Interviewer: A phenylalanine on a helix sits at the heart of this site, on a YCII-related domain-containing protein from a Chloroflexota bacterium.

The target sequence is: MAKYMFLQYVDESKAPRPGTPELQQQIDAFARYLEEVQAAGVFLNGDPCQPSASGFSVTAHDGQAKTTNGPMHPQSPWLNGYFVLDCKDREEAGRWAAKNPAAKGGTVEVHPILSLM

The starting nanobody is: EVQLVESGGGLVQPGGSLRLSCAASGFDFRYYAMSWVRQAPGKGLEWIGRISFKGDTDYNPSLKSLVTISRDNSKNTLYLQMNSLRAEDTATYYCARGPPFLFGEPDDIRYMNYWGQGTTVTVSS

The two are predicted to dock like this:
Amino acid sequence: MAKYMFLQYVDESKAPRPGTPELQQQIDAFARYLEEVQAAGVFLNGDPCQPSASGFSVTAHDGQAKTTNGPMHPQSPWLNGYFVLDCKDREEAGRWAAKNPAAKGGTVEVHPILSLM
Amino acid sequence: EVQLVESGGGLVQPGGSLRLSCAASGFDFRYYAMSWVRQAPGKGLEWIGRISFKGDTDYNPSLKSLVTISRDNSKNTLYLQMNSLRAEDTATYYCARGPPFLFGEPDDIRYMNYWGQGTTVTVSS
């Protein structure tokens, strides 16, 4: 068993609009995904991010912090949320990434997490 | 059918406390974020706060010291605890589902697609 970080990258310009069936379908797909990962006992954590424009980056140089507003990369897709799952191996993590609704219109980037203990 | 039914409103004296409930049905409450929103007479909608599927809360900064949102997933019930109530807290209080896990800021009312009928709170001597 190892922990895997699942980073959801989406194109915000293609997000379903409020009040549409497409938005409701996407909300329900994530609720179903949450149900599945919890039922399988692999769920450790997960959170959505606010829109990418709310983000910022900090670089410290010679004791001086410099803040840049907005997403670090100027072009979509941008980080939209994450999951941390406790998977048996890379193959199981890949199967969960494929089931993540963000993989269908965007990309799920998966990183095994180093165990320090 | 998704249904949200608020209860617990009524008349309360200034300085008093009140707990509102929202009974949810027609969906699996455990996996959805929920919000409280209010509307004072003659005013627009005011977001109170949001609670995530796992219990993390975000509050309107102007109300944060006065309110606490909680959920009981075993009872499919969302709660709003209000303390130190003032006349300006007189409003209709709505529960709503959202904003969703994927998109939107916690106060984005446009992403709250299901709303209850509201329960009225009147703060008066």

How do they meet?

Designer: The binder's CDR3 loop lies against that residue, target Phe30, and the neighbouring strands and loops. CDR1 rests along the helix, while CDR2 reaches the strand around target Asp47. Numbering is sequential along each chain, with no antibody scheme. All the structures and binding effects here are computed, not measured.

Interviewer: Would changing binder lysine 54 to phenylalanine hurt how it sticks?

Designer: Yes, it's predicted to hurt badly. Lys54 forms a salt bridge with target Asp47 and hydrogen bonds with Asn45 and the Gly46 backbone. A phenyl ring can supply none of these, which may be why the mutant has no reliable docked position.

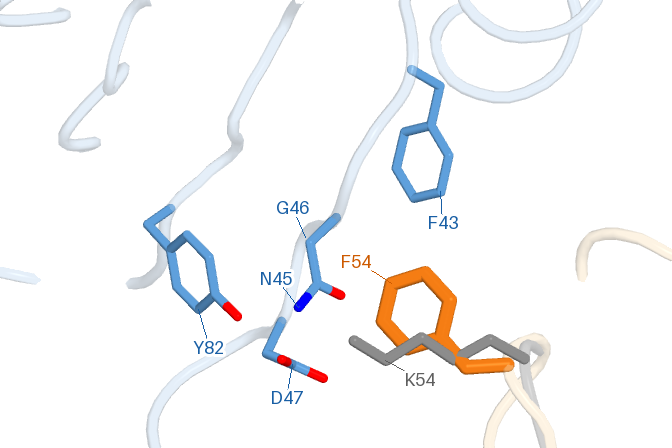
Lysine 54 to phenylalanine, overlaid on the baseline pose, with the old side chain gray, the new one orange, and target residues including Asn45, Gly46 and Asp47 blue. Each close-up shows one of several predicted models, with close polar atoms joined by dashes; the discussion ignores those that don't recur across predictions.

Interviewer: Is binding gained or reduced with binder tyrosine 32 to valine plus phenylalanine 101 to proline?

Designer: Greatly reduced, in the prediction. Tyr32 lies against target Ile27 and Ala31 and hydrogen bonds to target Asp28. Phe101 nestles among target Phe30, Gly46, Asp47, Pro48 and Phe83. With both rings gone the binder's placement is uncertain, and the blame can't be divided.

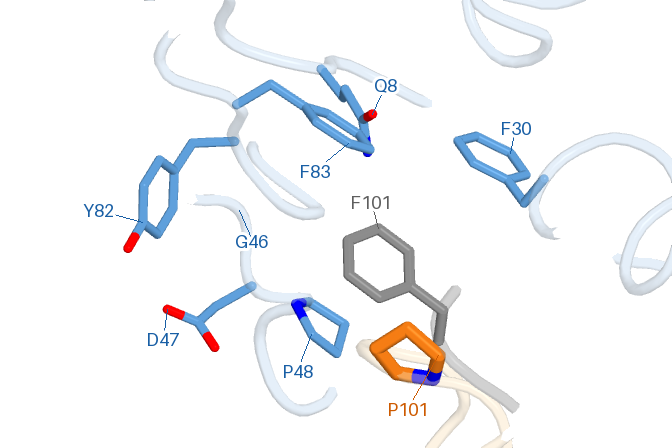
Phenylalanine 101 to proline, overlaid on the baseline pose, near target Phe30, Pro48 and Phe83.

Interviewer: Would the tyrosine 32 to histidine mutant bind better or worse than the baseline?

Designer: Far worse, as modelled. Histidine keeps target Ala31 but loses Ile27 and the bond to target Asp28, probably because its reach is shorter. Binder Phe101 also comes away from target Phe30.

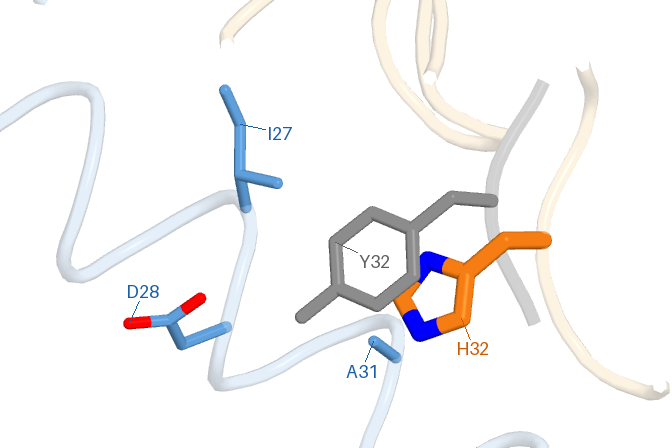
Tyrosine 32 to histidine, beside target Ile27, Asp28 and Ala31.

Interviewer: Would tyrosine 32 to tryptophan weaken the binder's hold?

Designer: Yes, a large loss is expected, with no dependable arrangement of the complex. Tryptophan is aromatic too, but is bulkier and lacks the hydroxyl, so it may fit poorly against the helix.

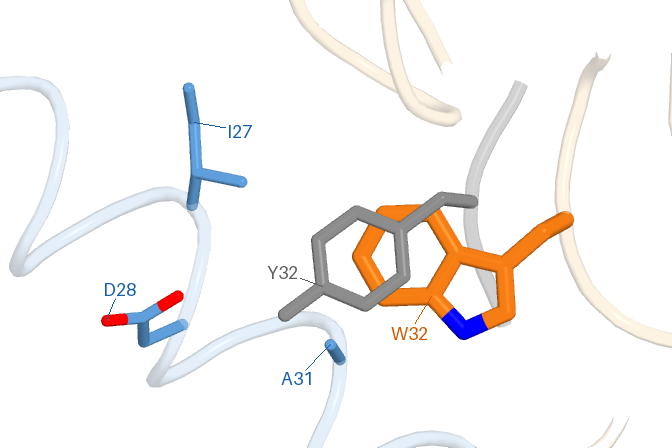
Tyrosine 32 to tryptophan, beside target Ile27, Asp28 and Ala31.

Interviewer: Do we gain or lose binding with leucine 102 to glycine, in CDR3?

Designer: We're predicted to lose some. The backbone hydrogen bond to target Asn80 survives, but leucine's packing against target Gln26 and Phe30 disappears with the side chain, which likely explains the cost.

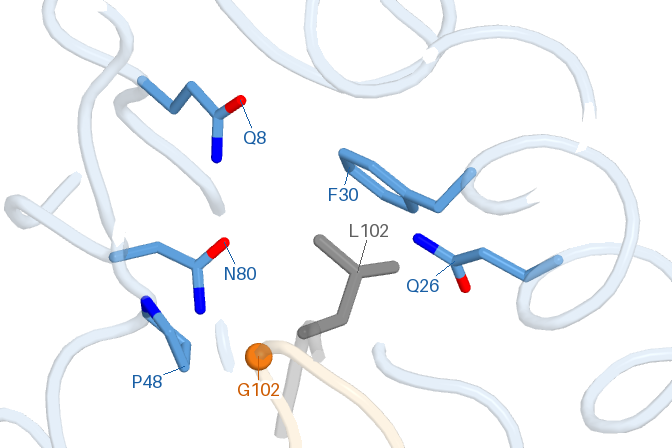
Leucine 102 to glycine, near target Gln26, Phe30 and Asn80.

Interviewer: Is binder arginine 110 to glutamine better or worse than the baseline?

Designer: Worse, by prediction. Either side chain at this CDR3 position rests on target Pro18, so the contacts don't explain the drop.

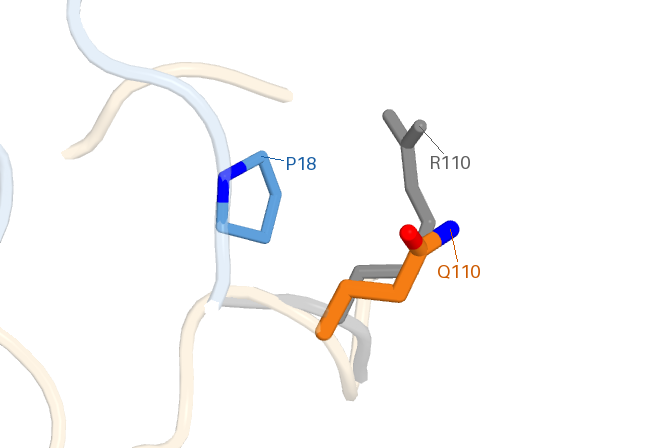
Arginine 110 to glutamine, beside target Pro18.

Interviewer: Would asparagine 113 to aspartate, also in CDR3, hurt binding?

Designer: No, it's predicted to help, actually, and this mutant becomes the baseline. Asparagine only grazes target Gln24 and Ile27, whereas aspartate packs against both and hydrogen bonds to Gln24. A carboxylate is a good partner for that amide. The loop's resettling may also contribute: binder Pro99 now meets target Ile27, while binder Pro100 moves from there to target Phe30.

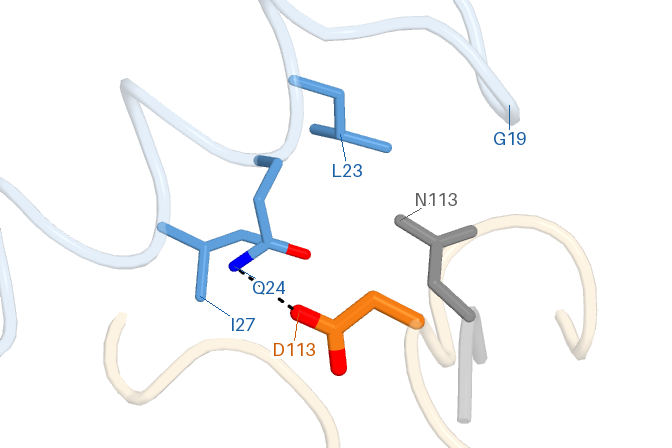
Asparagine 113 to aspartate, near target Gln24 and Ile27.

Interviewer: Is binding gained or reduced with binder phenylalanine 103 to tyrosine?

Designer: Neither; predicted binding is about the same, so phenylalanine stays. In the current baseline this CDR3 ring touches target Glu12 and Ala15. Tyrosine touches Ala15, Pro16, Leu23 and Gln26, hydrogen bonding to the last, while binder Phe101 loses target Gly46. The gains and losses may cancel.

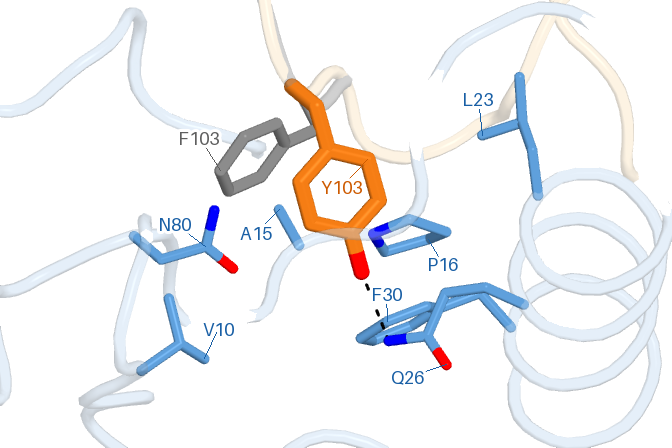
Phenylalanine 103 to tyrosine, among target Ala15, Pro16, Leu23 and Gln26.

Interviewer: Would the mutant with glutamate 105 to tyrosine, further along CDR3, bind better or worse?

Designer: Better than the baseline, as computed, so it's carried forward. Glutamate hydrogen bonds to target Ser54. Tyrosine keeps that bond and adds packing against target Gln50 and Pro51. Aromatic rings sit well on proline, which plausibly accounts for the gain.

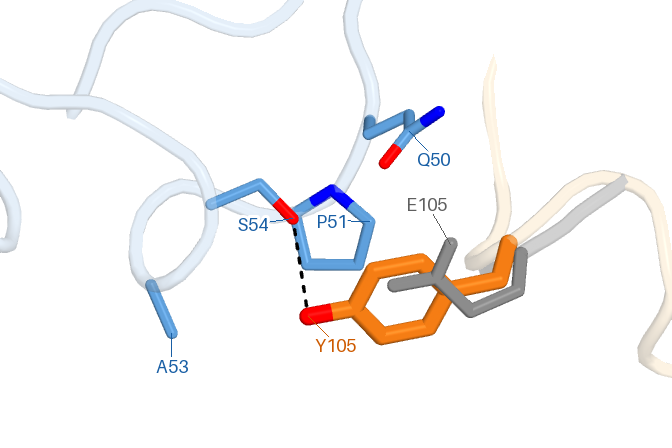
Glutamate 105 to tyrosine, near target Gln50, Pro51 and Ser54.

Interviewer: Would the binder suffer from aspartate 28 to asparagine together with leucine 102 to glycine?

Designer: No, the pair is expected to help, and both join the baseline. In CDR1, binder Asp28 sits near the similarly negative target Glu35, and asparagine replaces that likely repulsion with a hydrogen bond. Leu102 by now only brushes target Gln26, Pro48 and Asn80, while glycine makes a backbone hydrogen bond to Asn80. Glycine alone is unfavorable in the starting design, but here there may be less packing to lose. Neither mutation is tested alone on this baseline, so neither gets sole credit.

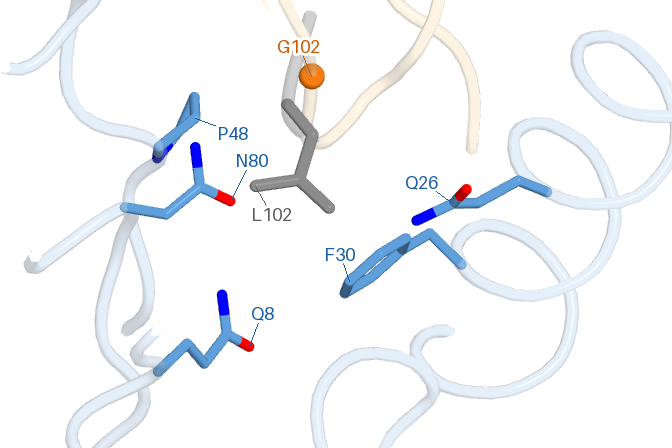
Leucine 102 to glycine in the paired mutant, near target Gln26, Pro48 and Asn80.

Interviewer: Does binder proline 106 to tyrosine raise or reduce binding?

Designer: It's predicted to reduce it sharply. Both residues touch target Gln50, but elsewhere binder Asn28 loses its bond to target Glu35, binder Pro99 leaves target Ile27, and binder Pro100 trades target Leu34 for Ile27. Proline's rigidity may be holding CDR3 in shape.

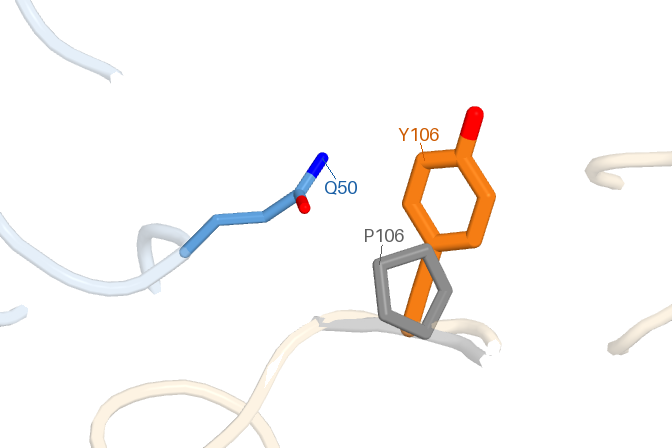
Proline 106 to tyrosine, beside target Gln50.

Interviewer: And binder tyrosine 32 to lysine: better or worse than the baseline?

Designer: Much worse in the prediction, with no trustworthy bound position. Lysine could in principle pair with target Asp28, but its flexible chain probably can't replace the ring against target Ile27 and Ala31.

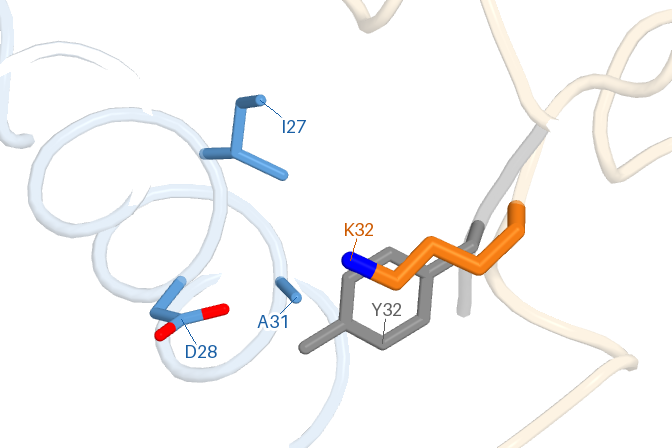
Tyrosine 32 to lysine, beside target Ile27, Asp28 and Ala31.

Interviewer: Would asparagine 28 to proline plus lysine 54 to threonine hurt how the binder sticks?

Designer: Yes, the predicted damage is severe, and the docking is unresolved. Proline lacks the amide that bonds to target Glu35, and threonine is uncharged and probably too short for lysine's bonds to the target strand. Either or both could be responsible.

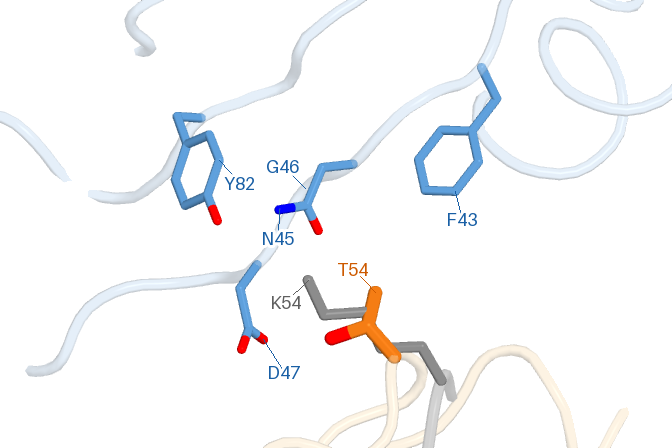
Lysine 54 to threonine, near target Asn45, Gly46 and Asp47.

Interviewer: Is binding gained or reduced with proline 99 to valine and tyrosine 105 to leucine, both in CDR3?

Designer: Reduced, as modelled. Valine still meets target Ile27. Leucine keeps target Gln50 and Pro51 but misses Ser54, and binder Phe103 loses target Leu23. Shorter reach or a looser loop could be the cause, but the pair doesn't separate them.

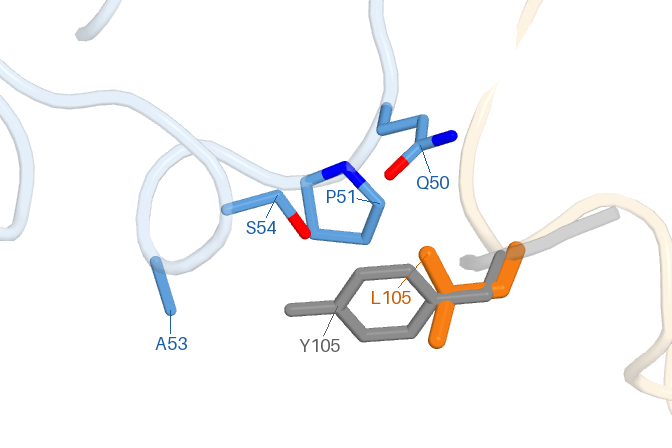
Tyrosine 105 to leucine, near target Gln50, Pro51 and Ser54.

Interviewer: Would the binder do better or worse with phenylalanine 101 to aspartate?

Designer: Far worse than the baseline, by prediction. The ring contacts target Phe30, Leu34, Gly46, Asp47, Pro48 and Phe83, while aspartate retains only Pro48. Binder Pro100 also slips from target Phe30 and Ala31 to Ile27, which binder Pro99 leaves. A small, charged side chain seems poorly suited to this largely hydrophobic pocket.

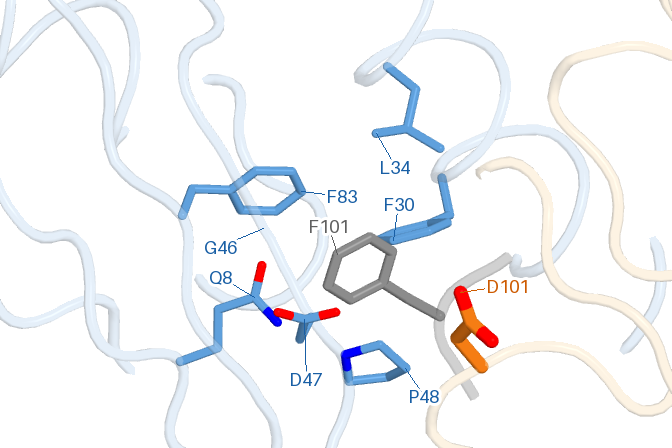
Phenylalanine 101 to aspartate, among target Phe30, Leu34, Pro48 and Phe83.

Interviewer: Which design comes out best overall?

Designer: The one carrying aspartate 28 to asparagine, leucine 102 to glycine, glutamate 105 to tyrosine and asparagine 113 to aspartate. It is predicted to bind far better than the start, with a confidently modelled interface.

Its sequence is: EVQLVESGGGLVQPGGSLRLSCAASGFNFRYYAMSWVRQAPGKGLEWIGRISFKGDTDYNPSLKSLVTISRDNSKNTLYLQMNSLRAEDTATYYCARGPPFGFGYPDDIRYMDYWGQGTTVTVSS

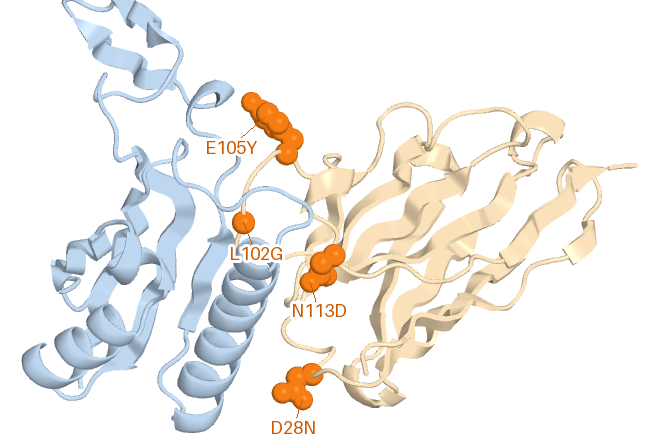
The whole final complex, with the target pale blue, the binder pale orange, and side chains that differ from the start as orange spheres.

Interviewer: So what does this target want from a binder?

Designer: The predictions favor a hydrophobic ring at binder position 101, in the pocket by target Phe30 and Phe83. They favor tyrosine at 32 to pack against the helix and bond to target Asp28, and lysine at 54 to pair with target Asp47 and bond along its strand.

Around those anchors, they favor binder Tyr105, spanning target Gln50, Pro51 and Ser54, and keeping binder Pro106 and Arg110. Neutral Asn28 facing target Glu35 is favored as a pair with Gly102. Binder Asp113 is favored too, though the reason is uncertain: in the final model it keeps target Ile27 but sits near the negative target Asp28, and binder Tyr114 makes the bond to target Gln24.

They argue against histidine, tryptophan or lysine at 32, phenylalanine at 54, and an acid at 101. Around the edges, judge each mutation in its current setting, because the modelled CDR3 contacts shift as other residues change.